Fitting a nanobody to a DUF4258 protein

How do you grip a surface where oily side chains lie among charged ones? A binder has to cover the greasy patches while compensating any polar group it takes away from water. That is the problem on this face of a bacterial DUF4258 domain-containing protein, where helix meets sheet. Every structure and binding outcome here is a prediction from a modeled interface, with nothing measured.

Here is the target: MFEVIDFSVHLLLKIEILKSHDINISKEIIEDIVRFPDKIEMGYKGRQIAQKGFDETHVLRVIYETKPEKILVITVYPGRRSRYEKD

And here is the starting nanobody: QLQLVETGGGLVKPGGSLRLSCVVSGFSIDLYTMAWVRQAPGKELEWVSSIYSVDGRTYYEDSVKGRFTISTDNAKNTLYLQMSSLKPEDTAVYYCARTIGFGTRDVRDFDHWGQGTQVTVSS

Predicted starting complex, target first:
């Protein structure tokens, strides 16, 4: 099944902010995380959080909404593996 | 150009309440995790509370749960800390801070800080 992935204005601004902190994340990387996450968690307000390893100490977490005809990516942020990989 | 300015500190008796404000300019608070961090005299910095305002998720250090409430007004680009049932051990300088990370309690992850506002809880 093909899923359309769309990016919110907030997400596009967040990519530029992360770049200014030397964290270079492309739209393609974000799409890969949404399609092939290491895990998915429930977020607030019916949103989902897709998570995937980013480097040896951090993961990327992508908050998205599933809409009738698309996935809308809301934002992305890095997190420490020690906080988010405690299984 | 970036500024975080804390206000609302003061002297209050045990059991009292205060509301701290942090007015932010130079960036939008909904693009970051915002936090309150405090430093009591002679002590290390202690994370108090965080909010990720884009989804409203909040986090609290155990000793303040149920007494403190973190919130934002995104239209005013302002972070708040409502403090109630204040105790002498809450005496500290309170800083607002930001990070690009989420859910962090590690003060080393905060990249920009205000100058702080003094809260003194004493009889």
């Amino acid at each position: 099944m093909f899923e359309v992935i769309d990016f919110s204005v907030h997400l596009l601004l967040k990519i530029e902010i992360l770049k200014s902190h030397d964290i270079n994340i492309s739209k393609e990387i974000i799409e890969d995380i949404v399609r092939f996450p290491d895990k998915i968690e429930m977020g607030y307000k019916g949103r989902q959080i897709a998570q995937k390893g980013f480097d040896e100490t951090h993961v990327l977490r992508v908050i998205y909404e599933t809409k009738p005809e698309k996935i809308l990516v809301i934002t992305v942020y890095p997190g420490r593996r020690s906080r988010y990989e405690k299984d | 150009q970036l500024q975080l300015v804390e206000t609302g500190g003061g002297l209050v008796k045990p059991g009292g309440s205060l509301r701290l404000s942090c007015v932010v300019s130079g960036f939008s608070i909904d693009l970051y995790t915002m936090a309150w961090v405090r430093q009591a005299p002679g002590k290390e910095l202690e994370w108090v509370s965080s909010i990720y305002s884009v989804d409203g998720r909040t986090y609290y250090e155990d000793s303040v749960k149920g007494r403190f409430t973190i919130s934002t007004d995104n239209a005013k680009n302002t972070l708040y800390l409502q403090m109630s049932s204040l105790k002498p051990e809450d005496t500290a300088v309170y800083y607002c801070a930001r990070t690009i990370g989420f859910g962090t309690r590690d003060v080393r992850d905060f990249d920009h800080w205000g100058q702080g506002t003094q809260v003194t809880v004493s009889s």

Numbering runs sequentially along each chain, without an antibody scheme. Mutations are always in the nanobody, and each mutant is built on, and compared with, the running best.

We begin in CDR3, the third binding loop, with I100L, F102S and D106S. I100 rests on target L18 and H21, F102 on target Y77, and D106 grazes target R80. This mutant is expected to be a weaker binder. It has no reliable pose, so losing the aromatic ring is only one possible cause.

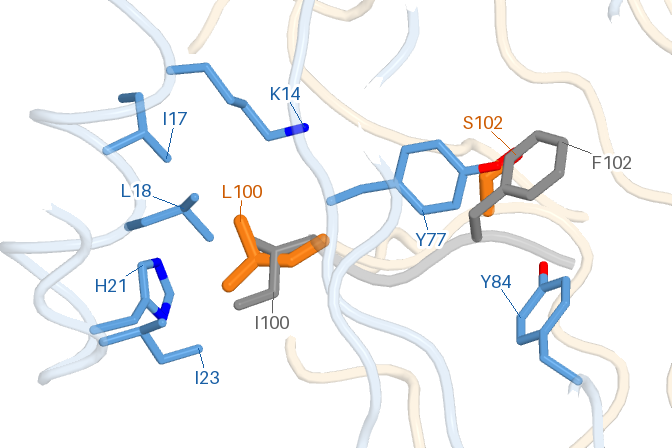
I100L and F102S appear with old side chains in gray, new ones in orange, and target residues including L18, H21 and Y77 in blue. Each close-up shows one of several predicted models, with close polar atoms joined by dashes; the text follows the consensus of the predictions, so the two can differ.

Still on the starting design, take G101F, at a glycine that just brushes target P78. The mutation is predicted to stabilize the complex greatly, and it becomes our running best. The new ring lies against target I23, P78, G79 and R80, probably filling space that glycine leaves empty. The pose also shifts: binder F102 reaches target V59 and R61, and binder R57 pairs with target E41, although binder Y52 loses its hydrogen bond to target K14.

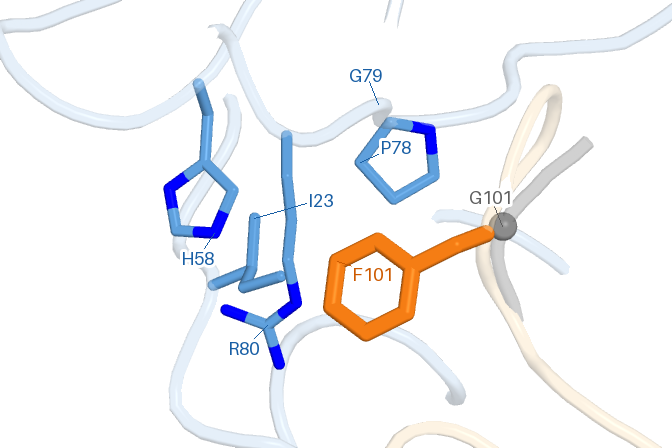
G101F is shown with target I23, H58, P78, G79 and R80.

On either side of that ring come I100F and F102Y. I100 now touches target L18, H21 and P78, while F102 spreads over target V59, R61, Y77 through G79, and Y84. The pair underperforms badly in silico. F100 adds target I23, but Y102 keeps its packing only on target R61 and Y77. Extra bulk at either position may unseat the loop.

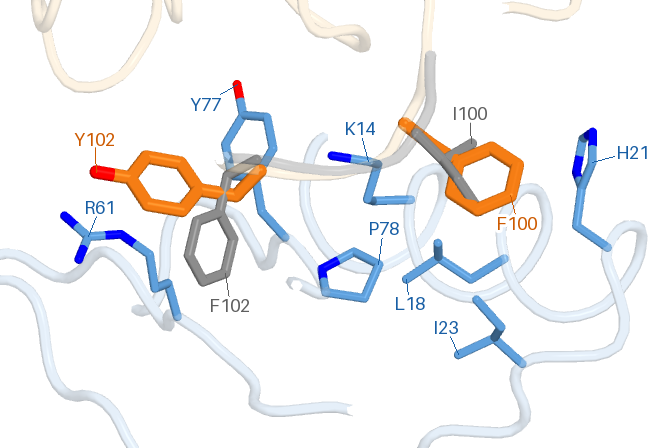
I100F and F102Y are drawn with target L18, H21, R61 and Y77.

Now consider L31R in CDR1 with R57K in CDR2. L31 contacts target H10 and I17; R57 pairs with target E41 and touches I49, but lies near the target's positive R61. This combination is expected to enhance affinity, and both mutations carry forward. K57 keeps the salt bridge without that close like charge, which may help. R31 stays on target I17, and its backbone hydrogen-bonds to target K14. Binder Y52 gains hydrogen bonds to target K14 and T75, while contacts with target H10 are lost. We cannot credit either mutation alone.

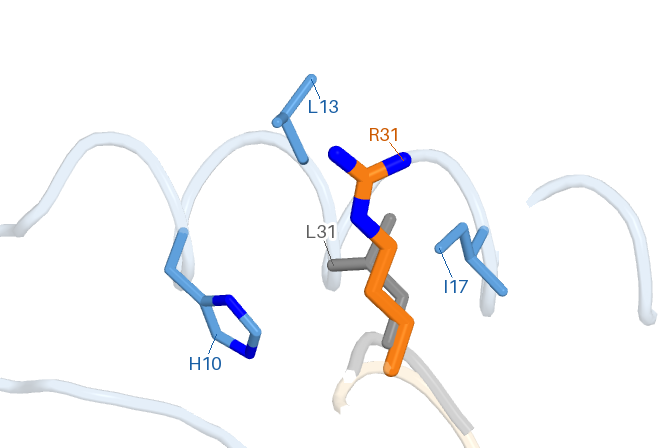
L31R is shown beside target H10, L13 and I17.

Next, F101H and D109T change the ring lying on target I23, H58 and P78 through R80, and the aspartate paired with that same R80. They are predicted to destabilize the complex severely. No dependable pose emerges, but a more polar ring and a missing negative charge could each be costly.

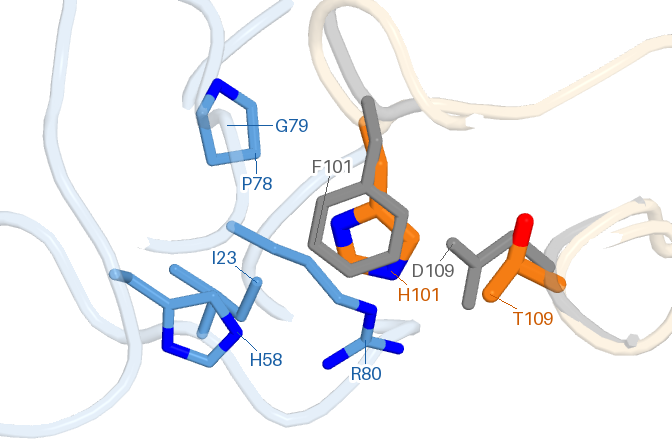
F101H and D109T are laid onto the earlier pose, with target I23, P78 and R80.

What about I100V with F102Y? I100 covers target L18, H21 and P78, and F102 covers target V59, R61 and Y77 through G79. Affinity is expected to fall sharply. The model cannot place this mutant confidently. F102Y is shared with an earlier loss, making its hydroxyl a suspect, but position 100 changes both times.

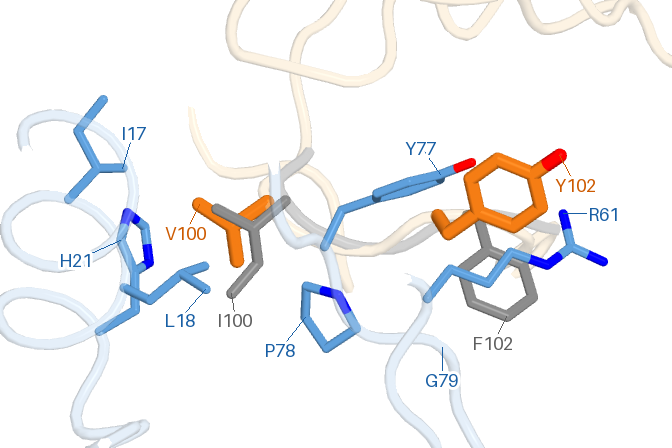
I100V and F102Y are overlaid on the earlier pose, with target L18, H21, R61 and Y77.

D55N alters a CDR2 aspartate that touches and hydrogen-bonds to target Y77. The result is expected to be a far weaker binder. Its pose is uncertain, but asparagine is nearly the same size, which suggests that the carboxylate's charge or hydrogen bonding matters.

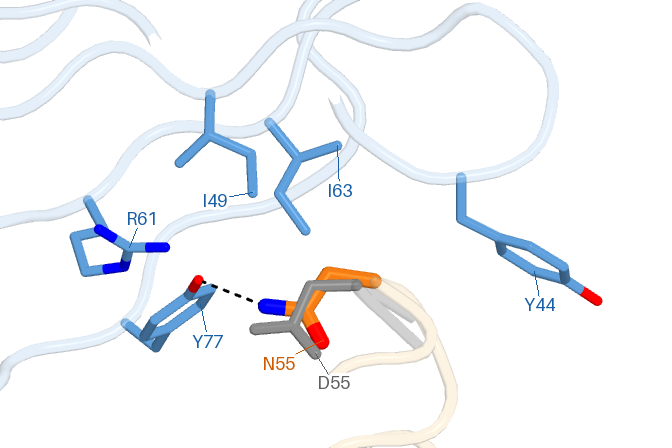
D55N appears with target Y44, R61 and Y77.

With F101D, an acid replaces the ring contacting target I23, H58 and P78 through R80. This is predicted to destabilize the complex greatly. There is no trustworthy pose to inspect; presumably the nearby arginine cannot repay the loss of a broad nonpolar surface.

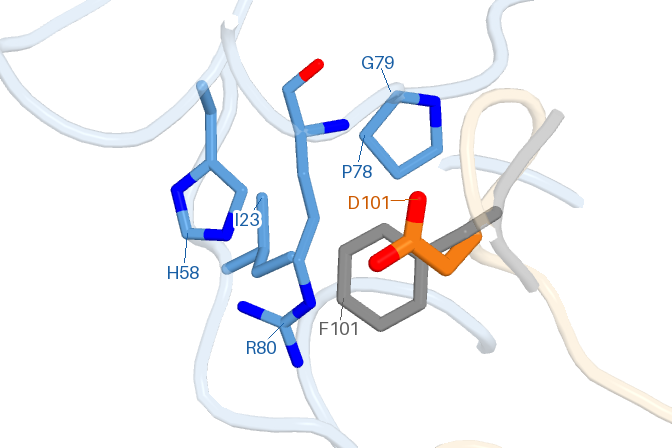
F101D is placed on the earlier pose, with target I23, P78 and R80.

D109Q and D111L remove two acids, the first paired with target R80, the second skimming target H21. In silico, the mutant underperforms by a wide margin. Its placement is unresolved. Losing the salt bridge is a plausible cause, though D111L may contribute.

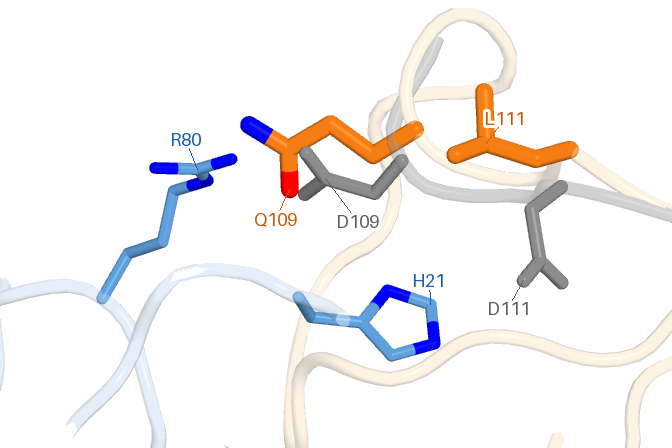
D109Q and D111L are laid onto the earlier pose beside target H21 and R80.

Now combine D30E, I100V and F101I. D30 lightly touches target H10, I100 sits on target L18, H21 and P78, and F101 fills the neighboring patch around target P78. The trio is expected to reduce affinity substantially. No convincing pose results, though smaller side chains at 100 and 101 might leave their patches underfilled.

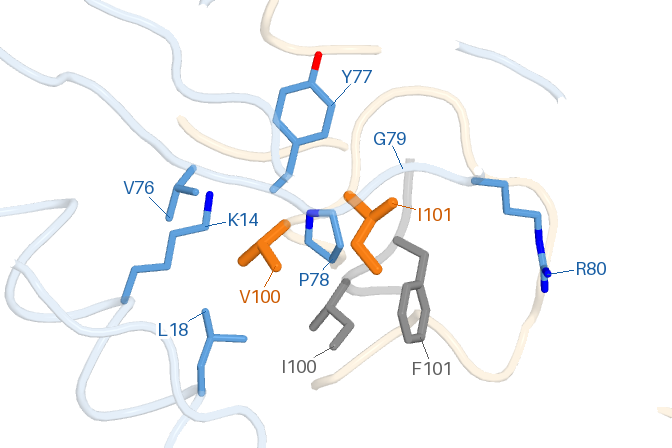
I100V and F101I are shown with target L18, P78 and R80.

In V54I, K57S and F102E, we change a valine on target I63 and T75, the partner of target E41, and the ring spanning target V59, R61 and Y77 through G79. A much weaker binder is expected. I54 moves to target H10, S57 has no lasting contact, and E102 holds only target Y77. Binder F101 also slips off target G79 and R80, so the damage probably has several sources.

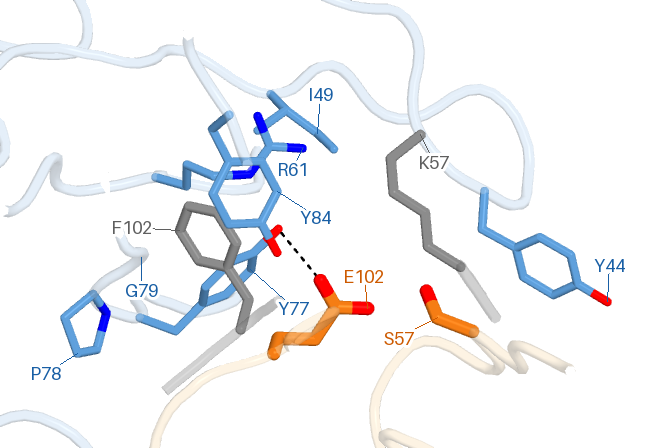
F102E and K57S appear with target Y44, R61 and Y77.

Y32W and V54G enlarge a ring on target I17 and remove the side chain on target I63 and T75. Together they are predicted to destabilize the complex markedly. W32 adds target H21, but G54 hardly reaches the target, and binder Y52 loses its hydrogen bonds to target K14 and T75. A loosened CDR2 may outweigh the added contact.

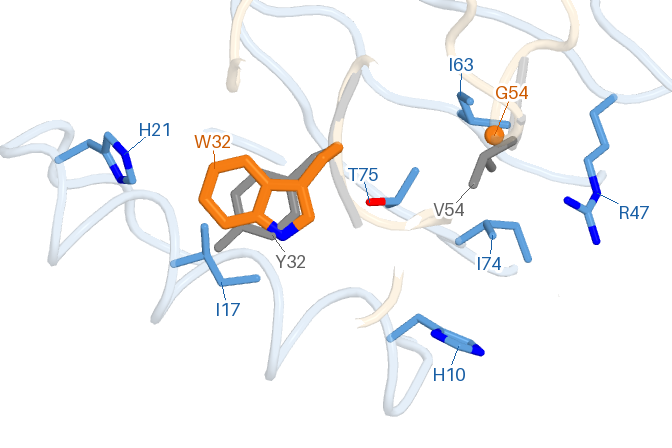
Y32W and V54G are drawn with target I17, H21, I63 and T75.

Y52W changes that tyrosine itself, which hydrogen-bonds to target K14 and T75 and lies against T75 and Y77. It underperforms heavily in silico. W52 rests on target R61 and Y77 without those bonds, and binder V54 and D55 lose target I63 and Y77, respectively. The larger ring seems to disturb its neighbors while failing to replace the hydroxyl.

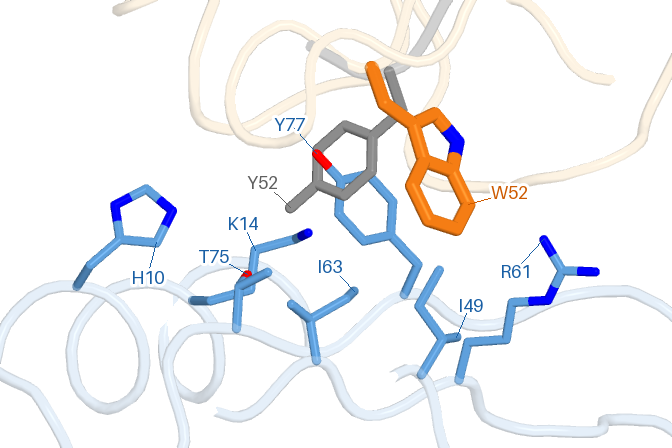
Y52W is shown with target K14, R61, T75 and Y77.

F101M offers a flexible, oily chain in place of the ring on target I23, H58 and P78 through R80. It is expected to reduce affinity greatly. Methionine keeps target H58, P78 and G79 but misses I23 and R80. Apparently this patch needs the breadth of a ring as well as its greasiness.

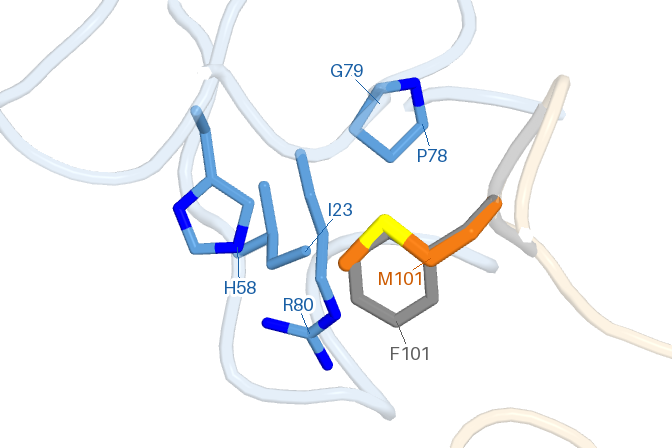
F101M appears with target I23, H58, P78, G79 and R80.

Next door, I100Y puts a ring where isoleucine meets target L18, H21 and P78. The complex is predicted to be strongly destabilized. The pose is undetermined, and tyrosine may simply be the wrong shape, a reading consistent with the mutants carrying leucine, valine or phenylalanine here.

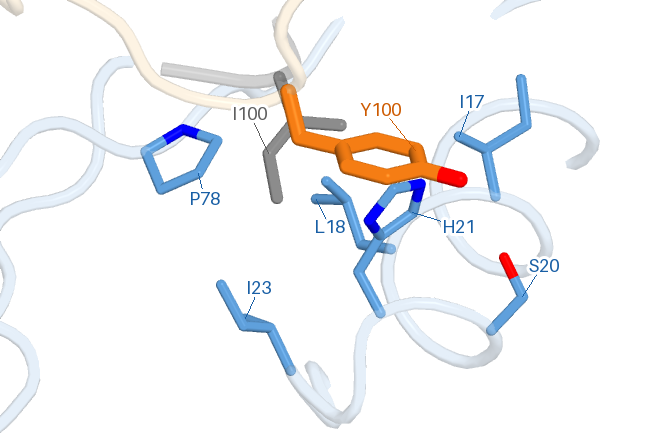
I100Y is overlaid on the earlier pose, with target L18, H21 and P78.

Consider R31L, Y32F and R108S. R31 and Y32 both touch target I17, R31 also bonds through its backbone to target K14, and R108 has no persistent partner. This mutant outperforms the running best in silico and takes its place. L31 keeps those contacts and adds target H10, to which binder D30 regains a backbone hydrogen bond. F32 stays on target I17, and S108 remains unengaged. Better helix packing or less positive charge may help, but the three effects are not separated.

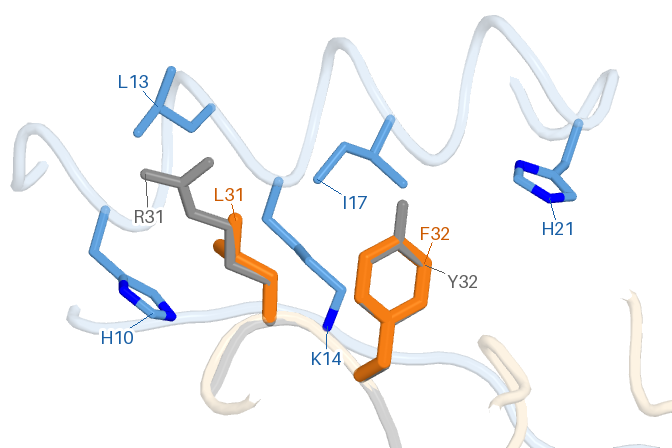
R31L and Y32F are shown with target H10, K14 and I17.

On that background, D55W replaces the aspartate hydrogen-bonded to target Y77. The expectation is a far weaker binder. W55 settles on target I49, and binder Y52 loses its hold on target K14 and T75. Taken with D55N, this suggests that the small acid helps position CDR2.

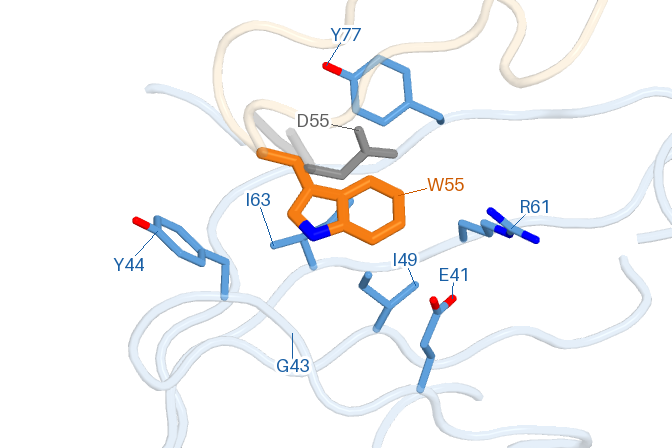
D55W is drawn with target I49, R61 and Y77.

L31V, Y52V and R98N change the leucine on target H10 and I17, the tyrosine engaging target K14, T75 and Y77, and an arginine grazing target H21. They are expected to reduce affinity. V31 keeps only the backbone bond to target K14, V52 touches only target Y77, and N98 has no stable partner. The valines probably reach too little of the surface.

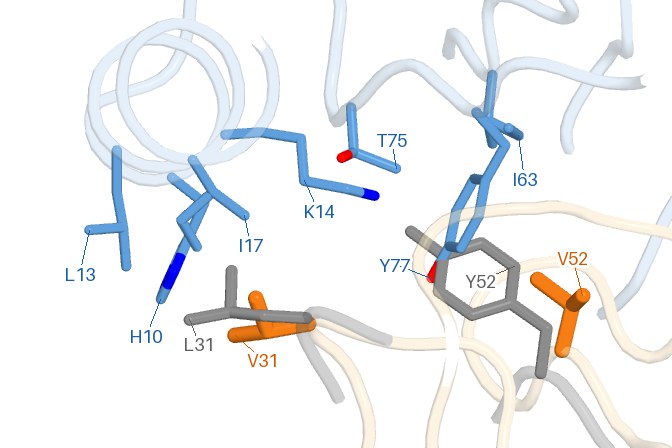
L31V and Y52V appear with target H10, K14, I17, T75 and Y77.

The best design overall therefore differs from the start by Y32F, R57K, G101F and R108S. It is expected to be a much stronger binder, and its interface is modeled with confidence.

Here is its sequence: QLQLVETGGGLVKPGGSLRLSCVVSGFSIDLFTMAWVRQAPGKELEWVSSIYSVDGKTYYEDSVKGRFTISTDNAKNTLYLQMSSLKPEDTAVYYCARTIFFGTRDVSDFDHWGQGTQVTVSS

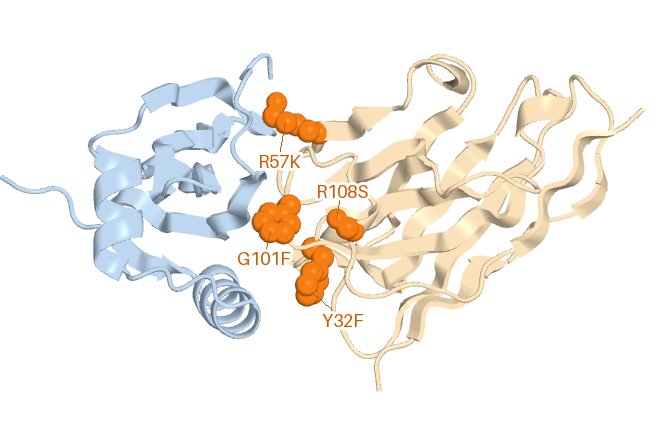
The whole final complex shows the target in pale blue and the binder in pale orange, with side chains that differ from the start as orange spheres.

So what does this target want? In CDR3, the predictions favor a closely fitted nonpolar run: isoleucine at 100 against target L18 and H21, phenylalanine at 101 across target I23, H58 and P78 through R80, and phenylalanine at 102 over target V59, R61 and Y77. In CDR2, they favor tyrosine at 52, bonding to target K14 and T75, and aspartate at 55, bonding to target Y77. Single mutations support all of these except 102.

With less certainty, because the mutations come in groups, they favor leucine at 31 and phenylalanine at 32 on the target's helix, valine at 54 on its sheet, and lysine at 57 and aspartate at 109 opposite target E41 and R80. They argue against shrinking the rings at 101 and 102 or making them polar, adding bulk at 52, 55 or 100, and neutralizing the acids at 55 and 109.